Engineer: The target is a DUF2336 domain-containing protein from Hyphomicrobiales, possibly just one domain of it: MAGRLPPDDAEMRAVYDGLIAAGVKPEPAPPPAPLVPASISDRQFAQVLALDDVVTKAEALAWAARGELPQTLKDALTEIPEAEGQRFGAEMMLSAATLYERSHPLVPMLGALLGYDAAALDDLWTRGAAL

The starting binder is an antibody Fv: VH: EVQLVESGGGLVQPGRSLRLSCAASGFTFSVSNMHWVRQVPGKGLEWVSGIRINGKSLGYVKSVKGRFTISRDNAKNSLYLQMNSLRAEDTALYYCVKYKLSDLGVPYLSSWGQGTLVTVSS VL: DIQMTQSPSTLSASVGDRVTITCRASQSIGDNLAWYQQKPGKAPKFLIYKASNLARGTPSRFSGSGDGTEFSLTISSLQPDDFATYYCLEDNLSSMTFGQGTKVEIK

In silico complex, binder last:
Amino acid sequence: MAGRLPPDDAEMRAVYDGLIAAGVKPEPAPPPAPLVPASISDRQFAQVLALDDVVTKAEALAWAARGELPQTLKDALTEIPEAEGQRFGAEMMLSAATLYERSHPLVPMLGALLGYDAAALDDLWTRGAAL
Amino acid sequence: EVQLVESGGGLVQPGRSLRLSCAASGFTFSVSNMHWVRQVPGKGLEWVSGIRINGKSLGYVKSVKGRFTISRDNAKNSLYLQMNSLRAEDTALYYCVKYKLSDLGVPYLSSWGQGTLVTVSS
Amino acid sequence: DIQMTQSPSTLSASVGDRVTITCRASQSIGDNLAWYQQKPGKAPKFLIYKASNLARGTPSRFSGSGDGTEFSLTISSLQPDDFATYYCLEDNLSSMTFGQGTKVEIK
């Protein structure tokens, strides 16, 4: 991850292209998969984490209203390495971002700490966007 | 220093239950994902289950689904594995494992306890 | 569930030999493959992430390759410290699958 981040979706495109070049033929077009929202608001993110019991409802309200980070997230930040400024970057994002991009490089790192793999993060964004 | 101390193993008959515990110290347990990994003596490693910081399971290996339950008590810095309907195939050394980010921001199974031996035999 | 198959199960080699261990996934896992080293009585040690990247502290004689379903770990010149059992791991936080292990023994 750090220092070897995936290219801007080039790796995923290469996987798809390799399958096609290898003669893997898709079945007749399946129904489109539901799109994962590209972003959710800071309020939606705080709310969906509270619904998942990652933070309390009181903490989520204070976070959304005044930018007061929940203690759970402050504690989780201490587990992020600082060698390339990742902890400070995550702290700035959690404290100040008004929009959370699913594709942001810090999102998988935070997900790993909170127990959210890629599919669980996609679900989190999908549920958050509906709030 | 991270320390993980497993307990609760022993010799039990098939069909019986055991509860494994893991006492954690030296890190912020409440924000660490935790896992159980087992190893049959002289054989390979098998992931058993993992748990999120909020106490929701991350899932179970197929052979234990419906029989084992992972849980945690963040106030006591403790991880648990309730093992019901034990079978001979569950005989193994059970490790409590912390999942963390490396210096490079890469998640991995970082700290392992010494393991607690579960023997399921008639 | 994804199955991870390692070969060989046991490999006899001498100090200085080049050894290669393979790991095959039952379905594509992209590059989500890690390698761990375990010595008897010790916890597994993290060696390689994302198929080919050395973890900090892994000697440069170790290398990994592969993508999709076929992966390998190579030790270019085997050292006394390298006699151990090696595991590949498909590391997906909510589901993890180890290979059965490859024991590298002194010939």
């Amino acid at each position: 991850m750090a220092g070897r981040l995936p290219p801007d979706d080039a790796e995923m495109r290469a996987v798809y292209d390799g399958l096609i070049a290898a003669g893997v033929k898709p079945e007749p077009a399946p129904p489109p998969a539901p799109l994962v929202p590209a972003s959710i608001s800071d309020r939606q993110f705080a709310q969906v984490l509270a619904l998942d019991d990652v933070v309390t409802k009181a903490e989520a309200l204070a976070w959304a209203a005044r930018g007061e980070l929940p203690q759970t997230l402050k504690d989780a930040l201490t587990e992020i390495p600082e060698a390339e400024g990742q902890r400070f970057g995550a702290e700035m994002m959690l404290s100040a971002a008004t929009l959370y991009e699913r594709s942001h490089p810090l999102v998988p790192m935070l997900g790993a700490l909170l127990g959210y793999d890629a599919a669980a993060l996609d679900d989190l964004w999908t549920r958050g966007a509906a709030l | 220093e991270v320390q993980l101390v497993e307990s609760g193993g022993g010799l039990v008959q098939p069909g019986r239950s055991l509860r494994l515990s893991c006492a954690a110290s030296g890190f912020t347990f409440s924000v660490s994902n935790m896992h159980w990994v087992r190893q049959v003596p002289g054989k390979g490693l098998e992931w058993v289950s993992g748990i999120r910081i909020n106490g929701k399971s991350l899932g179970y290996v197929k052979s234990v689904k419906g029989r084992f339950t992972i849980s945690r008590d963040n106030a006591k810095n403790s991880l648990y594995l309730q093992m019901n309907s034990l079978r001979a195939e569950d005989t193994a050394l059970y490790y409590c494992v912390k999942y963390k980010l490396s210096d490079l921001g890469v998640p991995y199974l970082s700290s392992w306890g010494q393991g607690t031996l579960v023997t399921v035999s008639s | 569930d994804i199955q991870m198959t390692q070969s060989p199960s046991t490999l006899s080699a001498s100090v200085g030999d080049r050894v290669t261990i393979t790991c095959r996934a039952s379905q594509s896992i992209g590059d989500n493959l890690a390698w761990y080293q375990q010595k008897p009585g010790k916890a597994p040690k993290f060696l390689i992430y994302k198929a080919s990247n050395l973890a900090r502290g892994t000697p440069s004689r170790f290398s990994g390759s592969g993508d999709g379903t076929e992966f390998s770990l190579t030790i270019s010149s085997l050292q006394p410290d390298d006699f151990a059992t090696y595991y590949c791991l498909e590391d997906n936080l909510s589901s993890m699958t180890f290979g059965q292990g490859t024991k590298v023994e002194i010939k």

Where does it sit?

Analyst: Against the target's helices and loops around Asp52, from Thr72 to Pro81 and from Met109 to Asp117. HC and LC mark the binder's heavy and light chains, each numbered sequentially. All structures and outcomes here are computed, with nothing measured in a lab. Each round is compared with the template, the best design so far.

Engineer: HC Leu101 rests against target Ile80, Pro81, Met109 and Leu113, and LC Leu93 against Gly115, Tyr116 and Asp117. Which direction does binding move with HC p.Leu101Phe plus LC p.Leu93Ser?

Analyst: Steeply downward, in the prediction. No reliable placement of the binder emerges. Phenylalanine may crowd a hydrophobic patch, or serine may give up useful surface, but the paired swaps can't be separated.

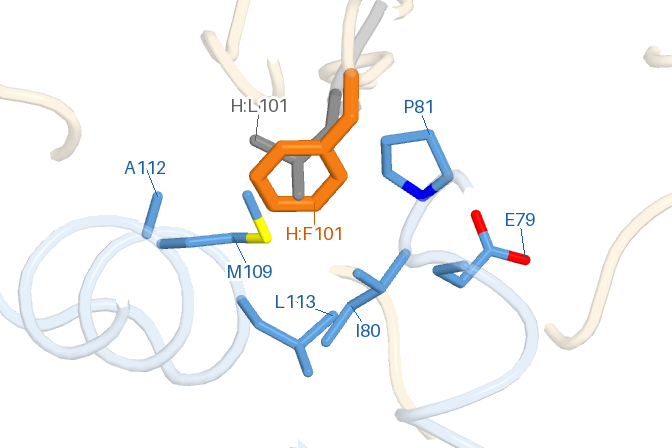
HC p.Leu101Phe near target Ile80, Pro81, Met109 and Leu113, with the old side chain gray, the new one orange and target residues blue. Each close-up shows one of several predicted models, with close polar atoms joined by dashes; the text goes by what most predictions agree on, which may be fewer bonds.

Engineer: HC Thr28 lies against target Asp75, while HC Ser102 grazes Pro81. What happens to binding with HC p.Thr28Pro and HC p.Ser102Thr?

Analyst: It is predicted to improve, and both swaps enter the template. HC Pro28 meets target Glu79, HC Thr102 still grazes Pro81, and HC Asp103 gains contact with Ala83. Proline and branched threonine may steady their loops, though neither earns the credit alone.

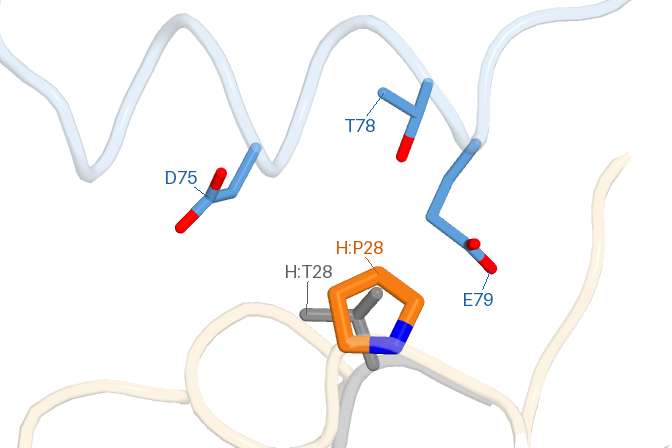
HC p.Thr28Pro with target Asp75, Thr78 and Glu79.

Engineer: HC Asn54 hydrogen-bonds to the backbone of target Asp52 and touches Asp53. Does HC p.Asn54Leu make a better or a worse binder?

Analyst: A much worse one, as modelled. Leucine touches only target Val54. Its side chain cannot hydrogen-bond, and the new hydrophobic contact apparently fails to repay that loss.

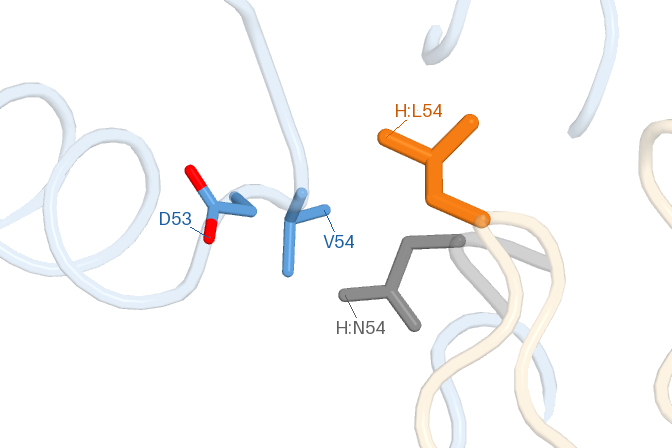
HC p.Asn54Leu beside target Asp53 and Val54, with the old binder laid onto the new pose.

Engineer: HC Pro28 leans on target Glu79, and HC Thr102 brushes Pro81. With HC p.Pro28Arg and HC p.Thr102Leu, is binding tightened or loosened?

Analyst: Greatly loosened, by the look of the prediction, which offers no trustworthy arrangement of the complex. Arginine might seem suited to the nearby acidic residues, but either swap could disturb its loop.

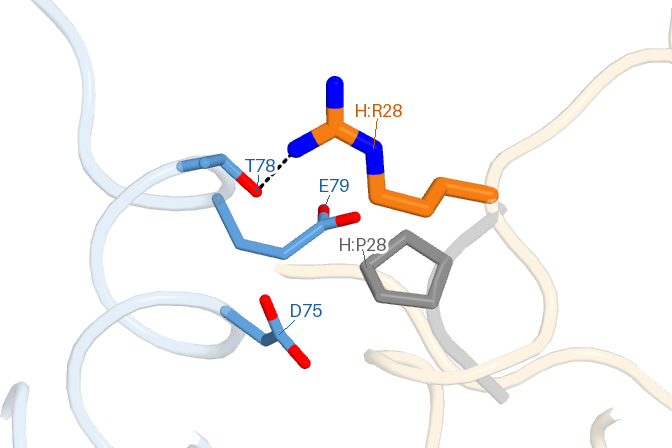
HC p.Pro28Arg with target Asp75, Thr78 and Glu79.

Engineer: HC Leu101 sits among target Ile80, Pro81, Met109 and Leu113. What happens to affinity with HC p.Leu101Asn alone?

Analyst: Predicted affinity falls sharply, and the binder's position becomes uncertain. Asparagine is close to leucine in size, so the likely trouble is a polar amide among greasy side chains.

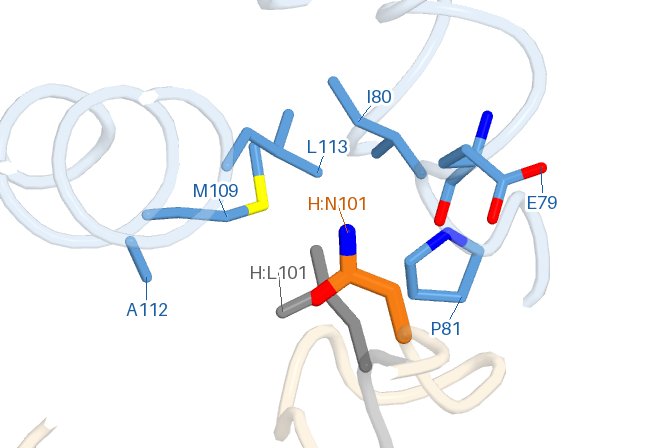
HC p.Leu101Asn laid onto the earlier design's pose, near target Ile80, Pro81, Met109 and Leu113.

Engineer: LC Leu93 covers target Gly115, Tyr116 and Asp117. Which way does binding move with LC p.Leu93Ile?

Analyst: Upward, as computed, so it joins the template. Isoleucine keeps those contacts and also reaches target Ala112. Branching nearer the backbone probably fits the same hydrophobic bulk more snugly against this helix end.

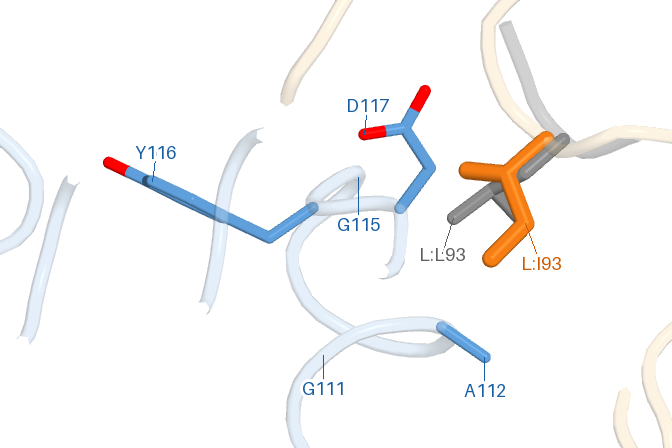
LC p.Leu93Ile with target Ala112, Gly115, Tyr116 and Asp117.

Engineer: LC Asn92 makes only glancing contact with target Asp117. What becomes of binding with LC p.Asn92Ala?

Analyst: It is expected to deteriorate. Alanine has no lasting contact with the target. The amide may offer the aspartate a polar partner that a methyl group cannot.

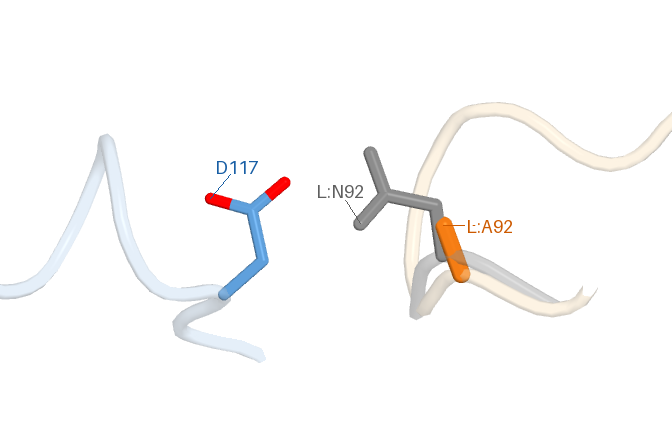
LC p.Asn92Ala near target Asp117.

Engineer: HC Asn33 hydrogen-bonds to the backbone of target Ala112 and Leu113, and LC Ser94 to Asp117. Is the binder better or worse with HC p.Asn33Gln and LC p.Ser94Asp?

Analyst: Far worse, the prediction says. Glutamine merely skims target Ala112, Leu113 and Gly115, LC Asp94 puts a negative charge beside Asp117, and HC Arg52 loses Tyr116. An overlong amide and charge repulsion are both plausible causes, with their shares unknown.

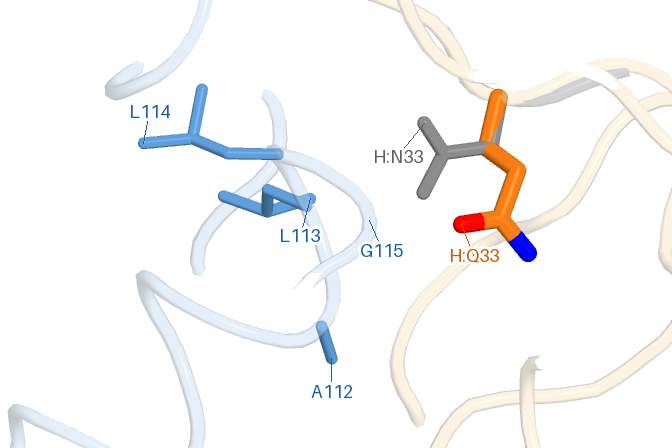
HC p.Asn33Gln with target Ala112, Leu113, Leu114 and Gly115.

Engineer: In this template HC Leu101 contacts target Ile80, Pro81 and Met109. Does HC p.Leu101Pro tighten or loosen binding?

Analyst: It loosens modelled binding greatly. Proline touches target Glu79 and Leu113 instead, while HC Asp103 picks up Pro81. Being nonpolar seems insufficient: the ring lacks leucine's reach and constrains the backbone.

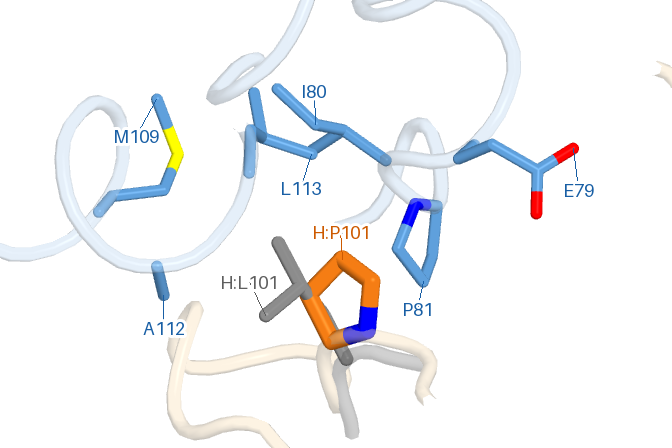
HC p.Leu101Pro among target Glu79, Ile80, Pro81, Met109 and Leu113.

Engineer: HC Thr102 just brushes target Pro81. What does HC p.Thr102Leu do to affinity on its own?

Analyst: Computed affinity drops steeply. Leucine still only brushes Pro81, but neighboring HC Leu101 trades target Pro81 for Ala112, and LC Ser94 settles against Asp117. The effect may be indirect, through loop shape. This swap could also suffice to explain its earlier result alongside HC p.Pro28Arg.

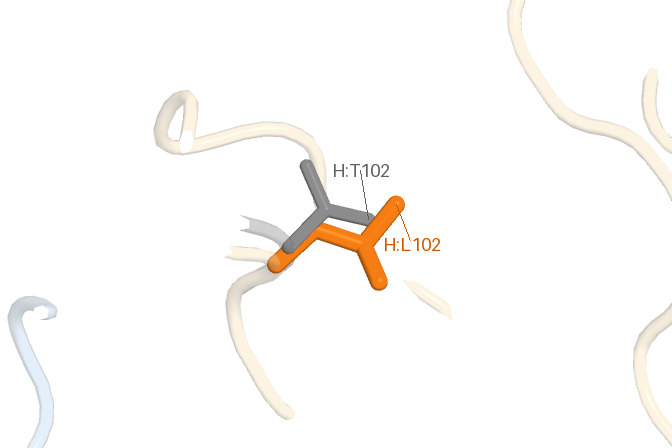
HC p.Thr102Leu, with no target residue close enough to be drawn.

Engineer: HC Leu58 lightly touches target Gly115. Where does binding go with HC p.Leu58Glu?

Analyst: Far downward, in the model. Glutamate keeps that light touch, but HC Asn33 loses its hydrogen bond to the backbone of target Leu113. A charge may be poorly accommodated here, though the contacts explain little of so large a drop.

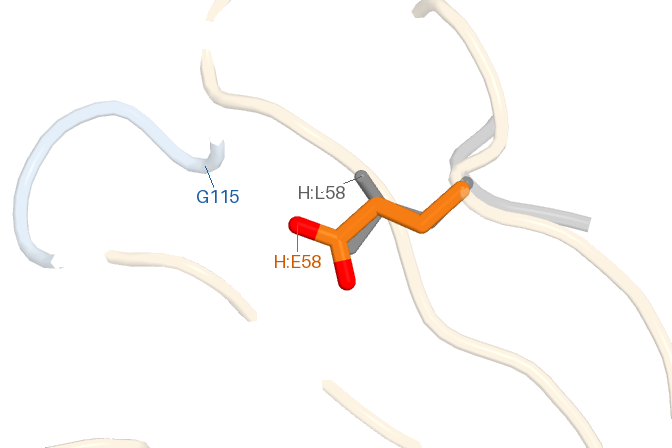
HC p.Leu58Glu beside target Gly115.

Engineer: HC Thr102 skims target Pro81, and HC Pro107 presses against Ala112. What happens to binding with HC p.Thr102Ser and HC p.Pro107Ser?

Analyst: It is predicted to deteriorate badly. HC Ser102 still skims Pro81, while HC Ser107 scarcely reaches Ala112. Losing proline's rigidity and nonpolar surface is a reasonable suspect, but undoing the earlier threonine swap may contribute.

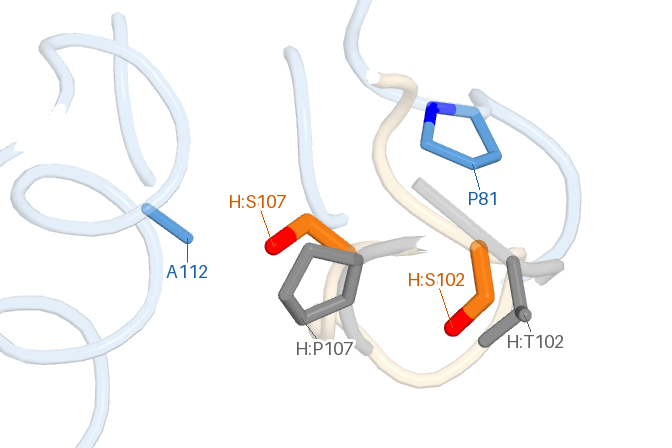
HC p.Pro107Ser and HC p.Thr102Ser with target Pro81 and Ala112.

Engineer: HC Asn54 still bonds to the backbone of target Asp52 and touches Asp53. Does HC p.Asn54Tyr give a better or a worse binder?

Analyst: A better one, as predicted, and it becomes the template. Tyrosine lies against target Asp53, Val54 and Thr72 and hydrogen-bonds to the backbone of Leu114. HC Arg52 also gains contact with Leu114, including a bond to its backbone. HC Val31 exchanges target Thr72 and Ala76 for Glu79, which HC Pro28 releases. Tyrosine probably succeeds by pairing a broad ring with a polar tip, which leucine lacks.

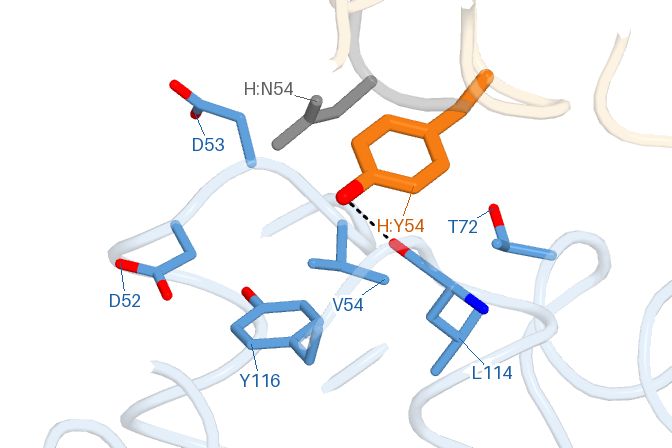
HC p.Asn54Tyr with target Asp52, Asp53, Val54, Thr72 and Leu114.

Engineer: HC Leu101 now meets target Pro81, Met109 and Leu113. HC Asp103 touches Ala83, and its backbone hydrogen-bonds to Gln86. Is binding tightened or loosened by HC p.Leu101Lys with HC p.Asp103Val?

Analyst: Severely loosened, going by the prediction, with no dependable binding geometry. A charge in that hydrophobic patch would fit the trouble seen with asparagine, but valine's part is unresolved.

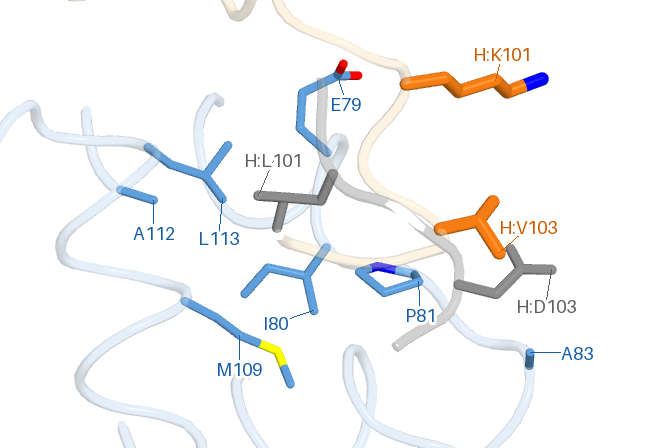
HC p.Leu101Lys and HC p.Asp103Val laid onto the earlier design's pose, near target Pro81, Ala83, Met109 and Leu113.

Engineer: HC Pro107 rests on target Ala112. What happens to affinity with HC p.Pro107Asn?

Analyst: Expected affinity falls a long way. Asparagine still meets Ala112, but the binder shifts. HC Leu101 loses target Pro81, HC Asp103 its bond to Gln86, and LC Ile93 its contact with Tyr116. Proline probably holds the loop in shape, which would fit the serine round too.

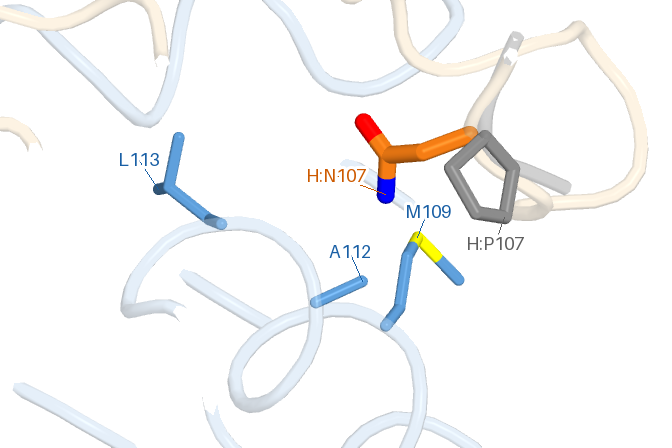
HC p.Pro107Asn near target Met109, Ala112 and Leu113, with the old binder laid onto the new pose.

Engineer: HC Tyr54 spans target Asp53, Val54 and Thr72 and bonds to the backbone of Leu114. Which direction does binding move with HC p.Tyr54Leu?

Analyst: Sharply downward, as computed. Leucine keeps only target Val54. HC Arg52 trades Leu114 for Tyr116, HC Val31 trades Glu79 for Ala76, and HC Pro28 regains Glu79. Leucine trails both asparagine and tyrosine here, suggesting that this position needs a hydrogen bond to the target's backbone.

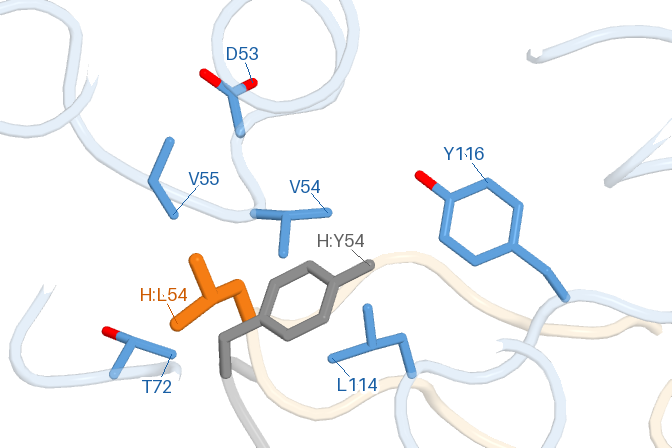
HC p.Tyr54Leu with target Asp53, Val54, Thr72 and Leu114.

Engineer: Which design comes out best overall?

Analyst: The one carrying HC p.Thr28Pro, HC p.Asn54Tyr, HC p.Ser102Thr and LC p.Leu93Ile. It is predicted to bind far better than the start, with a confidently modelled interface.

Its sequence is: VH: EVQLVESGGGLVQPGRSLRLSCAASGFPFSVSNMHWVRQVPGKGLEWVSGIRIYGKSLGYVKSVKGRFTISRDNAKNSLYLQMNSLRAEDTALYYCVKYKLTDLGVPYLSSWGQGTLVTVSS VL: DIQMTQSPSTLSASVGDRVTITCRASQSIGDNLAWYQQKPGKAPKFLIYKASNLARGTPSRFSGSGDGTEFSLTISSLQPDDFATYYCLEDNISSMTFGQGTKVEIK

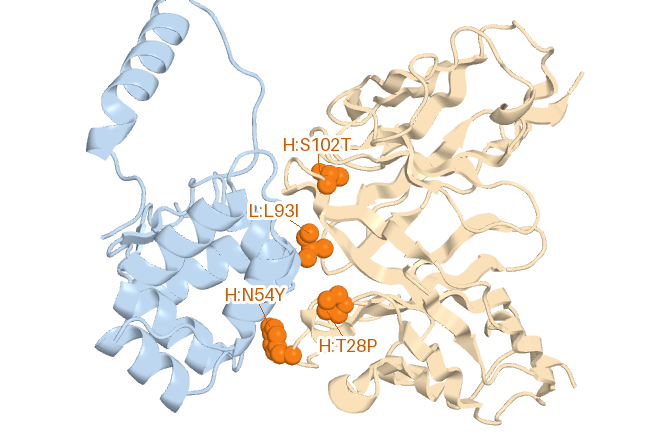
The whole final complex, with the target pale blue, the binder pale orange and side chains that differ from the start as orange spheres.

Engineer: So what does this target want from a binder?

Analyst: The predictions favor well-fitted hydrophobic side chains: leucine at HC 101 against target Pro81, Met109 and Leu113, proline at HC 107 over Ala112, and isoleucine at LC 93 across Ala112 and Gly115 to Asp117.

They also favor hydrogen bonds to the target's backbone from Ala112 to Gly115, supplied by HC Asn33, HC Arg52 and HC Tyr54, whose ring adds broad contact. Target Asp117 suits neutral polar partners, with LC Asn92 and LC Ser94 both bonding to it in the best design. HC Pro28 and HC Thr102 are supported as a pair.

The predictions argue against polar residues or proline at HC 101, replacing HC Pro107, leucine at HC 54 or HC 102, glutamate at HC 58 and alanine at LC 92. Lengthening HC Asn33 and placing an acid at LC 94 look risky, though they appear only together. Even positions with faint target contact can matter greatly to predicted binding.